User: The target is a phage tail assembly protein: MSSKTKTANDHVIERDGYAEVTLTRPRQVNGVETAVLRMREPTVEDMERFQDDKGSDAQREVRMIANLCEIPPDDLRKLPLRDYARLQSGVALFTT
The starting nanobody, numbered sequentially, is: EVQLVESGGGLVQAGGSLRLSCVASGITVRDAILAWYRQPPGNERDWVATIFLGITSYADSVKGRFTVSRDNAKNTLYLQMNSLEPEDTATYYCWDKVNSIWGQGTLVTVSS

Predicted complex (target, then binder):
């Protein structure tokens, strides 16, 4: 492994129209033990919905990411921050 | 109409610091996907950093030295550049991904 290994990027794999985001270990998500979340690419409509959403920036981000992953926001809120950071890297794949 | 105007460039000694500003109009910086790019003399534009929501991303060459941020009240994007080296010499541009709009650029020259 090179000194420039992108460990966060190693947890995000781009597919056709979505990203696969690997969690640090399997978690209970939507009633199922889940190790990999599928995050669809955000559309302009997703951006409009986010912009119209209410609450803090963090709350709106959580709801947007939950929608992109098609999981309940409450299940996303229960994830450890290090798993949430991996989901943020998934978003970053599509915004960079 | 979307406009982006960069400022804050100049001549700085290696090891020094500089903060660039990008004032936006026609968009709300709080909600935008915004990036910094740089174009070294005689080269193509290279991605530097992106900010969207609480999510920031950096090119490997600038990680730990540069910080992208924003001031929503001033509708302004910032790039804080620390530990500058001659290789950071470039014209720096801000960019709005959704509208594909570039600023005019601001020149940063890092001398040894």

Advisor: All structures and outcomes here come from computational prediction, not from experiment.

User: Does Leu53→Lys in CDR2 leave the binder's affinity intact?

Advisor: No, predicted affinity drops sharply. Leu53 packs against target Phe50, Glu61 and Met64, whereas the lysine variant has no reliable pose. Despite the nearby glutamate, this largely hydrophobic patch probably accommodates a charge poorly.

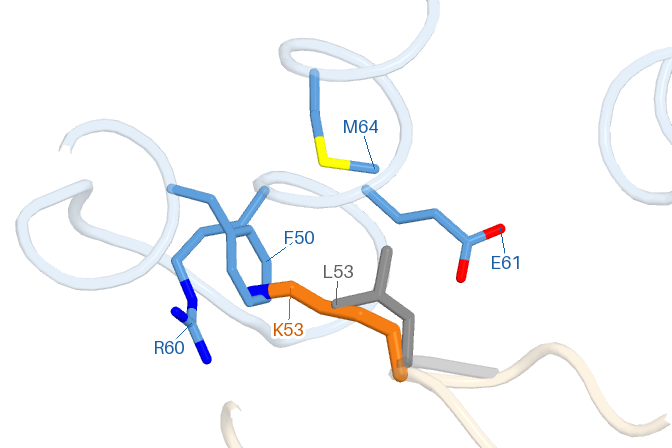
Leu53→Lys overlaid on the parent's pose near target Phe50, Arg60, Glu61 and Met64, with the old side chain gray, the new orange and target residues blue. Here and below, any dashes link polar atoms that lie close in one sampled model; some don't hold up in repeat predictions, and the text doesn't count them.

User: Could Gly54→Phe in CDR2 weaken the interaction?

Advisor: Unlikely; it is predicted to strengthen it. Glycine offers only a backbone hydrogen bond to target Glu61. Phenylalanine trades that for packing on target Asp57 and Ala58, plausibly covering unused surface, while binder Arg70 gains a salt bridge to Asp57. This variant becomes the parent sequence.

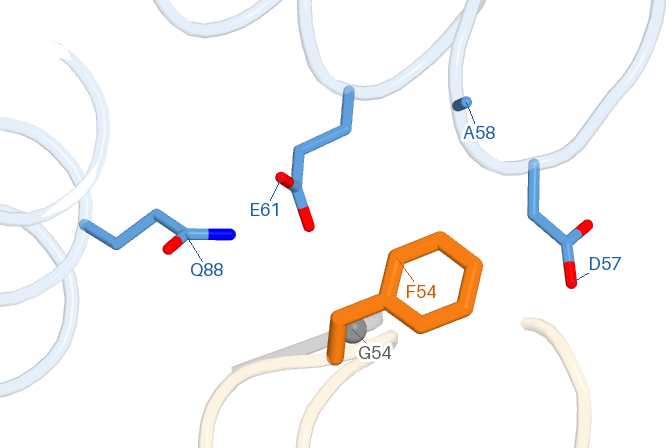
Gly54→Phe beside target Asp57, Ala58, Glu61 and Gln88.

User: How would binding shift with Arg30→Ser in CDR1?

Advisor: It is expected to weaken. Arg30 packs on target Asp57 and forms a salt bridge with it, while serine hardly reaches the surface. That loss apparently outweighs any relief from repulsion by target Arg60. Binder Asp31 also exchanges packing on target Phe50 for a backbone hydrogen bond to Gln51.

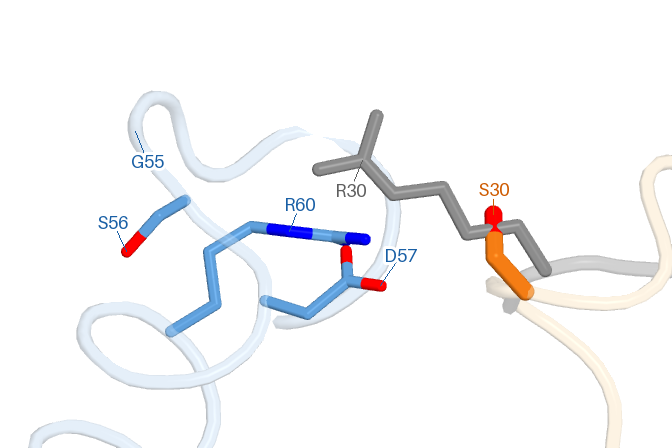
Arg30→Ser beside target Gly55, Ser56, Asp57 and Arg60.

User: Does Phe54→Tyr preserve affinity?

Advisor: No, computed affinity falls. Tyrosine keeps the packing on target Asp57 and Ala58, and adds packing and a backbone hydrogen bond with Glu61. These contacts don't explain the decline, though the hydroxyl may be costly to shield from water.

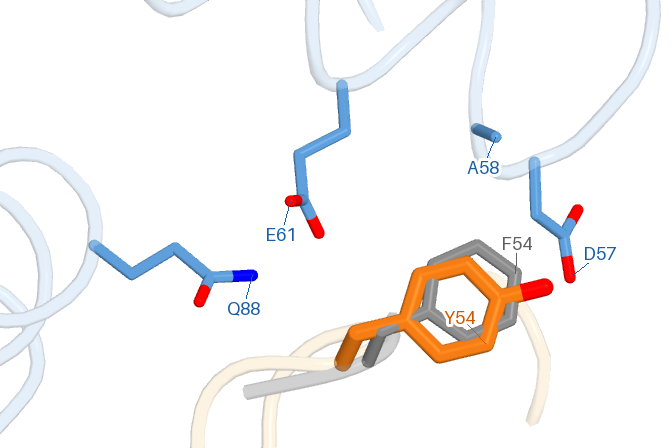
Phe54→Tyr beside target Asp57, Ala58, Glu61 and Gln88.

User: Could Phe54→Lys weaken the interaction?

Advisor: Yes, the predicted weakening is large. The packing on target Asp57 and Ala58 disappears, and lysine only grazes Glu61 and Gln88. It forms no salt bridge, suggesting this position favors nonpolar coverage despite its acidic surroundings.

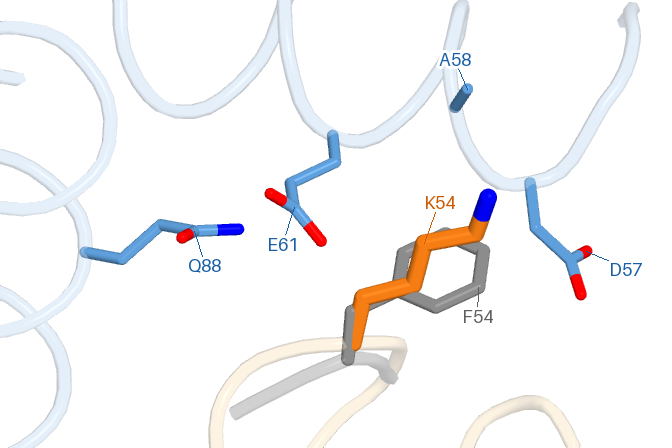
Phe54→Lys beside target Asp57, Ala58, Glu61 and Gln88.

User: What would Leu53→Phe do to binding?

Advisor: It would weaken greatly, according to the prediction. Leucine here rests against target Phe50, Asp57 and Glu61, but phenylalanine yields no dependable pose. Both are hydrophobic, so the rigid ring's shape is the likelier problem in this setting.

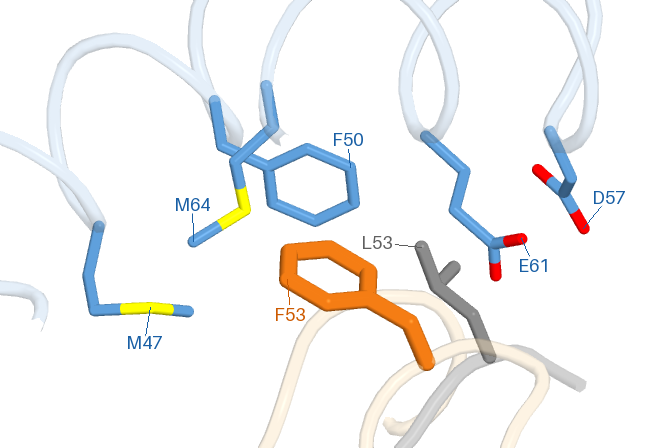
Leu53→Phe overlaid on the parent's pose near target Met47, Phe50, Asp57, Glu61 and Met64.

User: Is affinity intact after Thr50→Ser in CDR2?

Advisor: Predicted affinity actually increases. Threonine only brushes target Thr95 and Thr96, whereas serine packs on Thr95 and hydrogen-bonds to its backbone. Removing a methyl group may let the target's end settle closer: binder Trp95 and Lys97 gain contacts with target Thr96, and Lys97 with Phe94, although Arg70 loses its salt bridge. This is the new parent sequence.

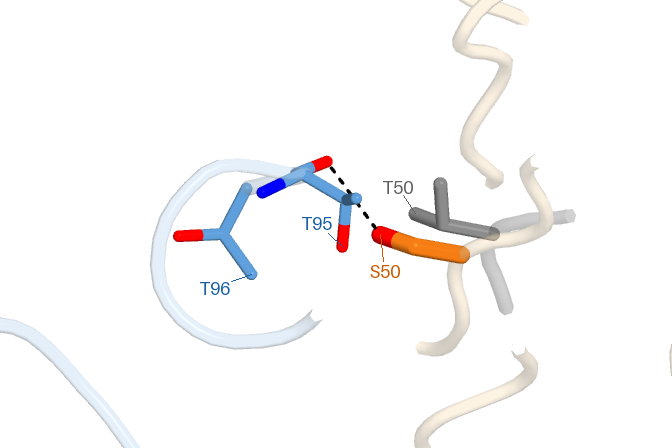
Thr50→Ser beside target Thr95 and Thr96.

User: Could Asp31→Gly in CDR1 weaken the interaction?

Advisor: Yes, severely in the prediction. Asp31 packs on target Phe50 and forms a salt bridge with Arg60, though it lies near the like-charged Asp57. With glycine, no convincing pose emerges. This parent sequence may depend on those contacts or on a less flexible loop.

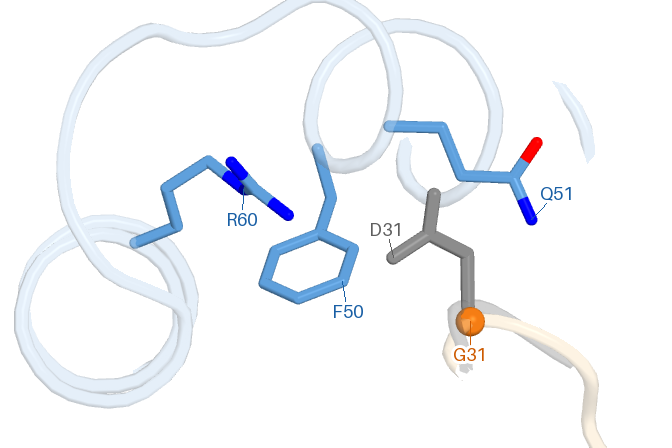
Asp31→Gly with target Phe50, Gln51 and Arg60.

User: How would binding respond to Arg30→Lys, Ile33→Leu and Ala35→Ser together in CDR1?

Advisor: It is predicted to weaken greatly. Lys30 keeps the salt bridge to target Asp57 but lacks arginine's packing and sits near Arg60. Leu33 still packs on target Met47 and Thr95, and position 35 remains peripheral. Elsewhere, binder Phe52, Trp95 and Lys97 lose packing on target Val91, Thr96 and Phe94, respectively. No single substitution can be blamed.

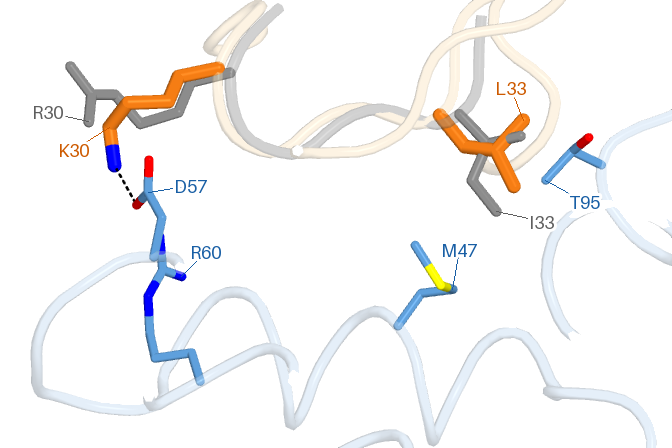
Arg30→Lys and Ile33→Leu beside target Met47, Asp57, Arg60 and Thr95.

User: Does the current parent sequence keep its affinity with Arg30→Ser?

Advisor: No, modelled affinity drops again. Arginine's packing and salt bridge with target Asp57 vanish, and serine makes no lasting contact. Seeing this in two backgrounds supports a role for the long, positive side chain.

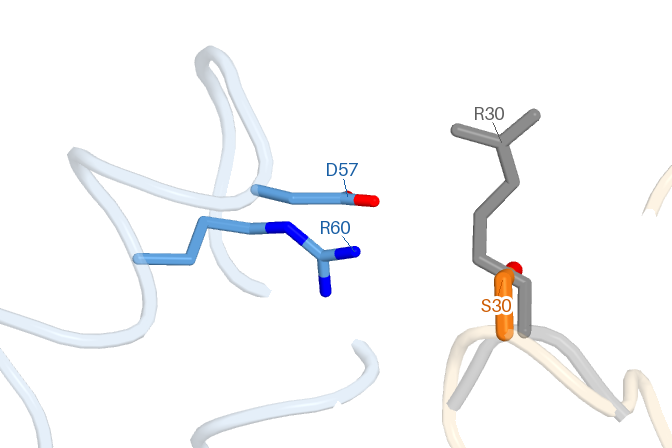
Arg30→Ser beside target Asp57 and Arg60.

User: Could Tyr58→Arg in CDR2 weaken the interaction?

Advisor: Yes, a large loss is predicted. Neither residue consistently touches the target, so direct contacts don't explain it. However, binder Arg30 loses its salt bridge, and Trp95 and Lys97 lose packing on target Thr96 and Phe94. Tyrosine may support the binding surface indirectly.

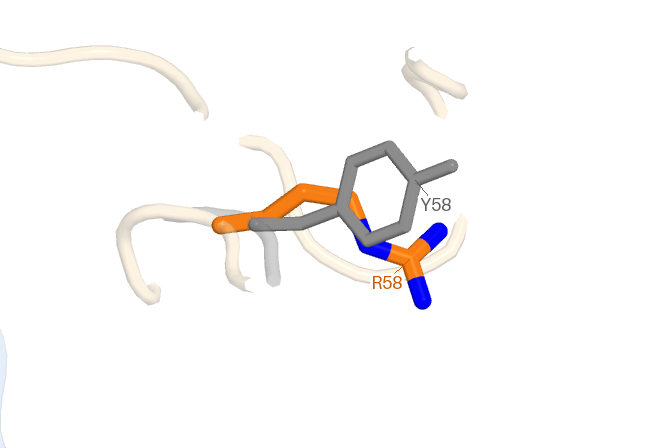
Tyr58→Arg, with no target residue close enough to draw.

User: How would binding shift with Ile55→Phe in CDR2?

Advisor: It is expected to weaken drastically. Isoleucine nestles against target Glu61, Gln88, Val91 and Ala92, while the phenylalanine variant finds no reliable pose. The space between these helical residues probably suits a compact, branched side chain better than a ring.

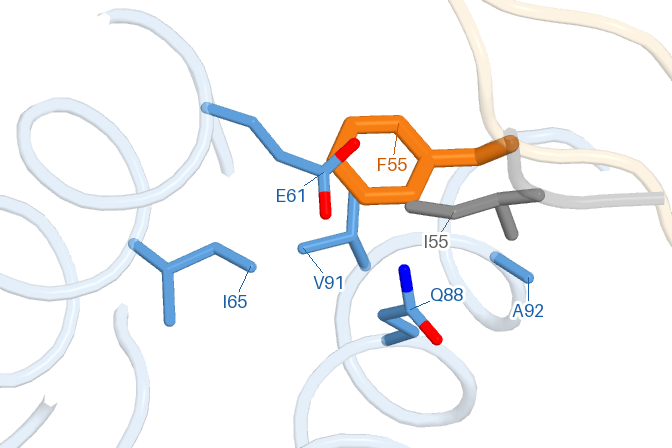
Ile55→Phe with target Glu61, Ile65, Gln88, Val91 and Ala92.

User: Does Ser50→Trp leave affinity intact?

Advisor: No, predicted affinity plunges. Serine packs on target Thr95 and hydrogen-bonds to its backbone, but tryptophan gives no credible pose. Its bulky indole likely occupies space the target's end needs.

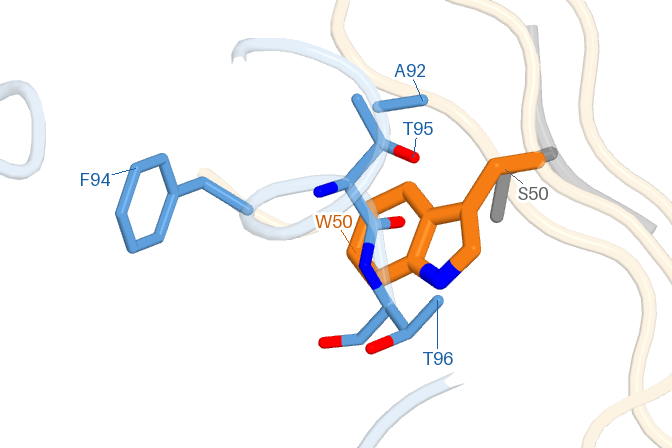
Ser50→Trp overlaid on the parent's pose near target Ala92, Phe94, Thr95 and Thr96.

User: Could combining Asp31→Gly, Phe52→Leu and Phe54→Leu weaken the interaction?

Advisor: Unlikely; the prediction is stronger binding. Gly31 gives up the salt bridge to target Arg60 and packing on Phe50, but also removes a negative charge near Asp57. Leu52 keeps target Met47 and Met64, exchanging Phe50 and Val91 for Thr95. Leu54 keeps Asp57 and Ala58 and adds a backbone hydrogen bond to Glu61.

Binder Thr28 and Arg30 gain backbone hydrogen bonds to target Gln51, and Arg30 bonds to the Gly55 backbone, while Leu53 and Lys97 lose some packing. Since Asp31→Gly alone is strongly unfavorable, its effect evidently depends on its neighbors, and the smaller leucines may let CDR1 resettle. The three carry forward together as the parent sequence.

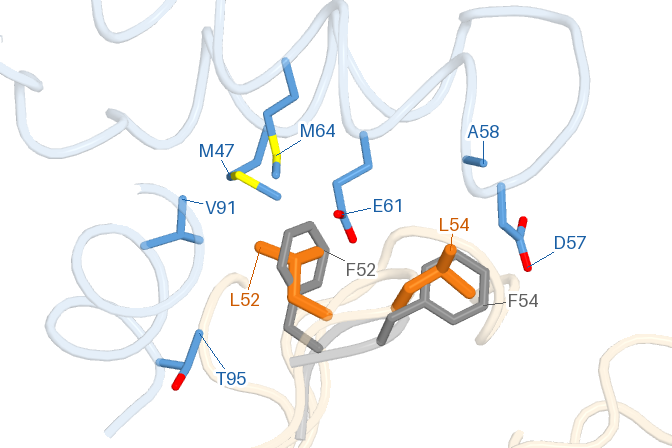
Phe52→Leu and Phe54→Leu beside target Met47, Asp57, Ala58, Glu61, Met64, Val91 and Thr95.

User: What happens to binding with Ser50→Gln?

Advisor: It weakens greatly in the prediction. Glutamine packs on target Thr95 and Thr96 and hydrogen-bonds to Thr95, but serine's bond to that backbone is gone. Binder Lys97 gains contacts with Thr95, while Leu52 loses its packing there and Arg30 loses packing on target Asp57 and its bond to Gln51. The longer side chain may displace the target.

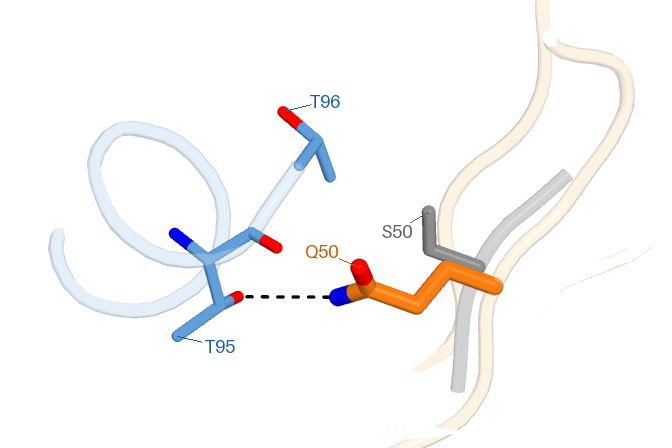
Ser50→Gln beside target Thr95 and Thr96.

User: Does affinity hold with Ser50→Thr, Leu52→Phe and Leu53→Phe together?

Advisor: No, computed affinity declines. Thr50 packs on target Thr96 and loses the bond to Thr95. Phe52 adds target Val91, and Phe53 swaps target Asp57 for Phe50, so a ring at 53 can be accommodated in this context. Binder Arg30 bonds to the backbones of target Gln51 and Asp53 but loses its hold on Asp57, and Trp95 leaves target Thr96. The substitutions' individual effects can't be separated.

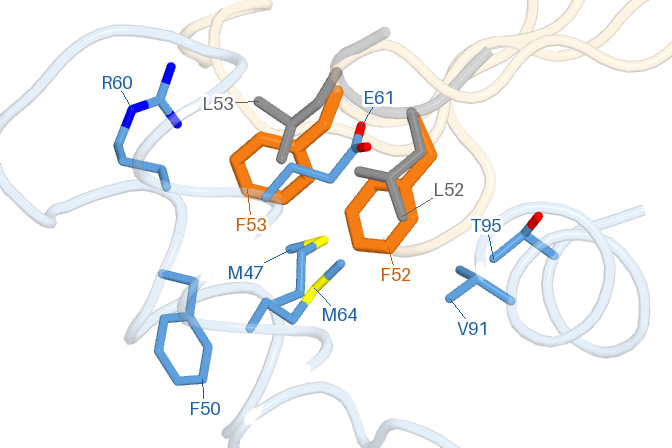
Leu52→Phe and Leu53→Phe beside target Met47, Phe50, Arg60, Glu61, Met64, Val91 and Thr95.

User: Which design is best overall?

Advisor: The one carrying Asp31→Gly, Thr50→Ser, Phe52→Leu and Gly54→Leu, which has a confidently modelled interface and far better predicted binding than the start: EVQLVESGGGLVQAGGSLRLSCVASGITVRGAILAWYRQPPGNERDWVASILLLITSYADSVKGRFTVSRDNAKNTLYLQMNSLEPEDTATYYCWDKVNSIWGQGTLVTVSS

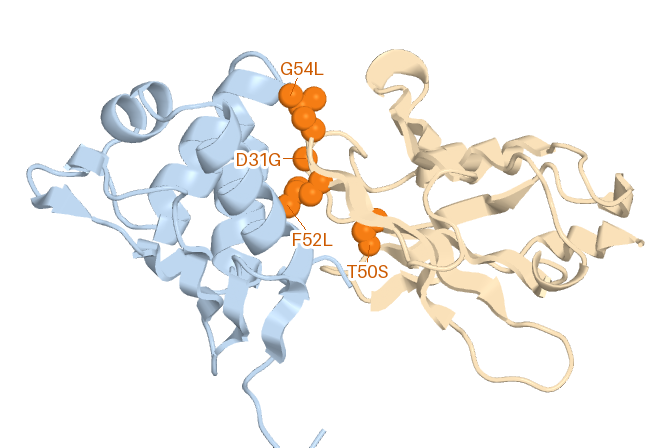
The final complex, with the target pale blue, the binder pale orange and side chains differing from the start as orange spheres.

User: What does this target want from a binder?

Advisor: The predictions favor a branched, nonpolar CDR2 lying across the target's helices: Leu52 on Met47 and Met64, Leu53 on Glu61 and Met64, Leu54 on Asp57 and Ala58, and Ile55 on Val91 and Ala92. Phenylalanine also serves at binder position 54.

On one flank, they favor binder Arg30 pairing with target Asp57, joined by Arg70. On the other, they favor a small serine at binder position 50 bonding to the target's Thr95 backbone, with binder Ile33, Trp47, Trp95 and Lys97 surrounding the target's end.

In the binder, they disfavor lysine at 53 or 54, tyrosine at 54, phenylalanine at 53 or 55, larger residues at 50, serine at 30 and arginine at 58. Glycine at 31 is favored only alongside the leucines at 52 and 54.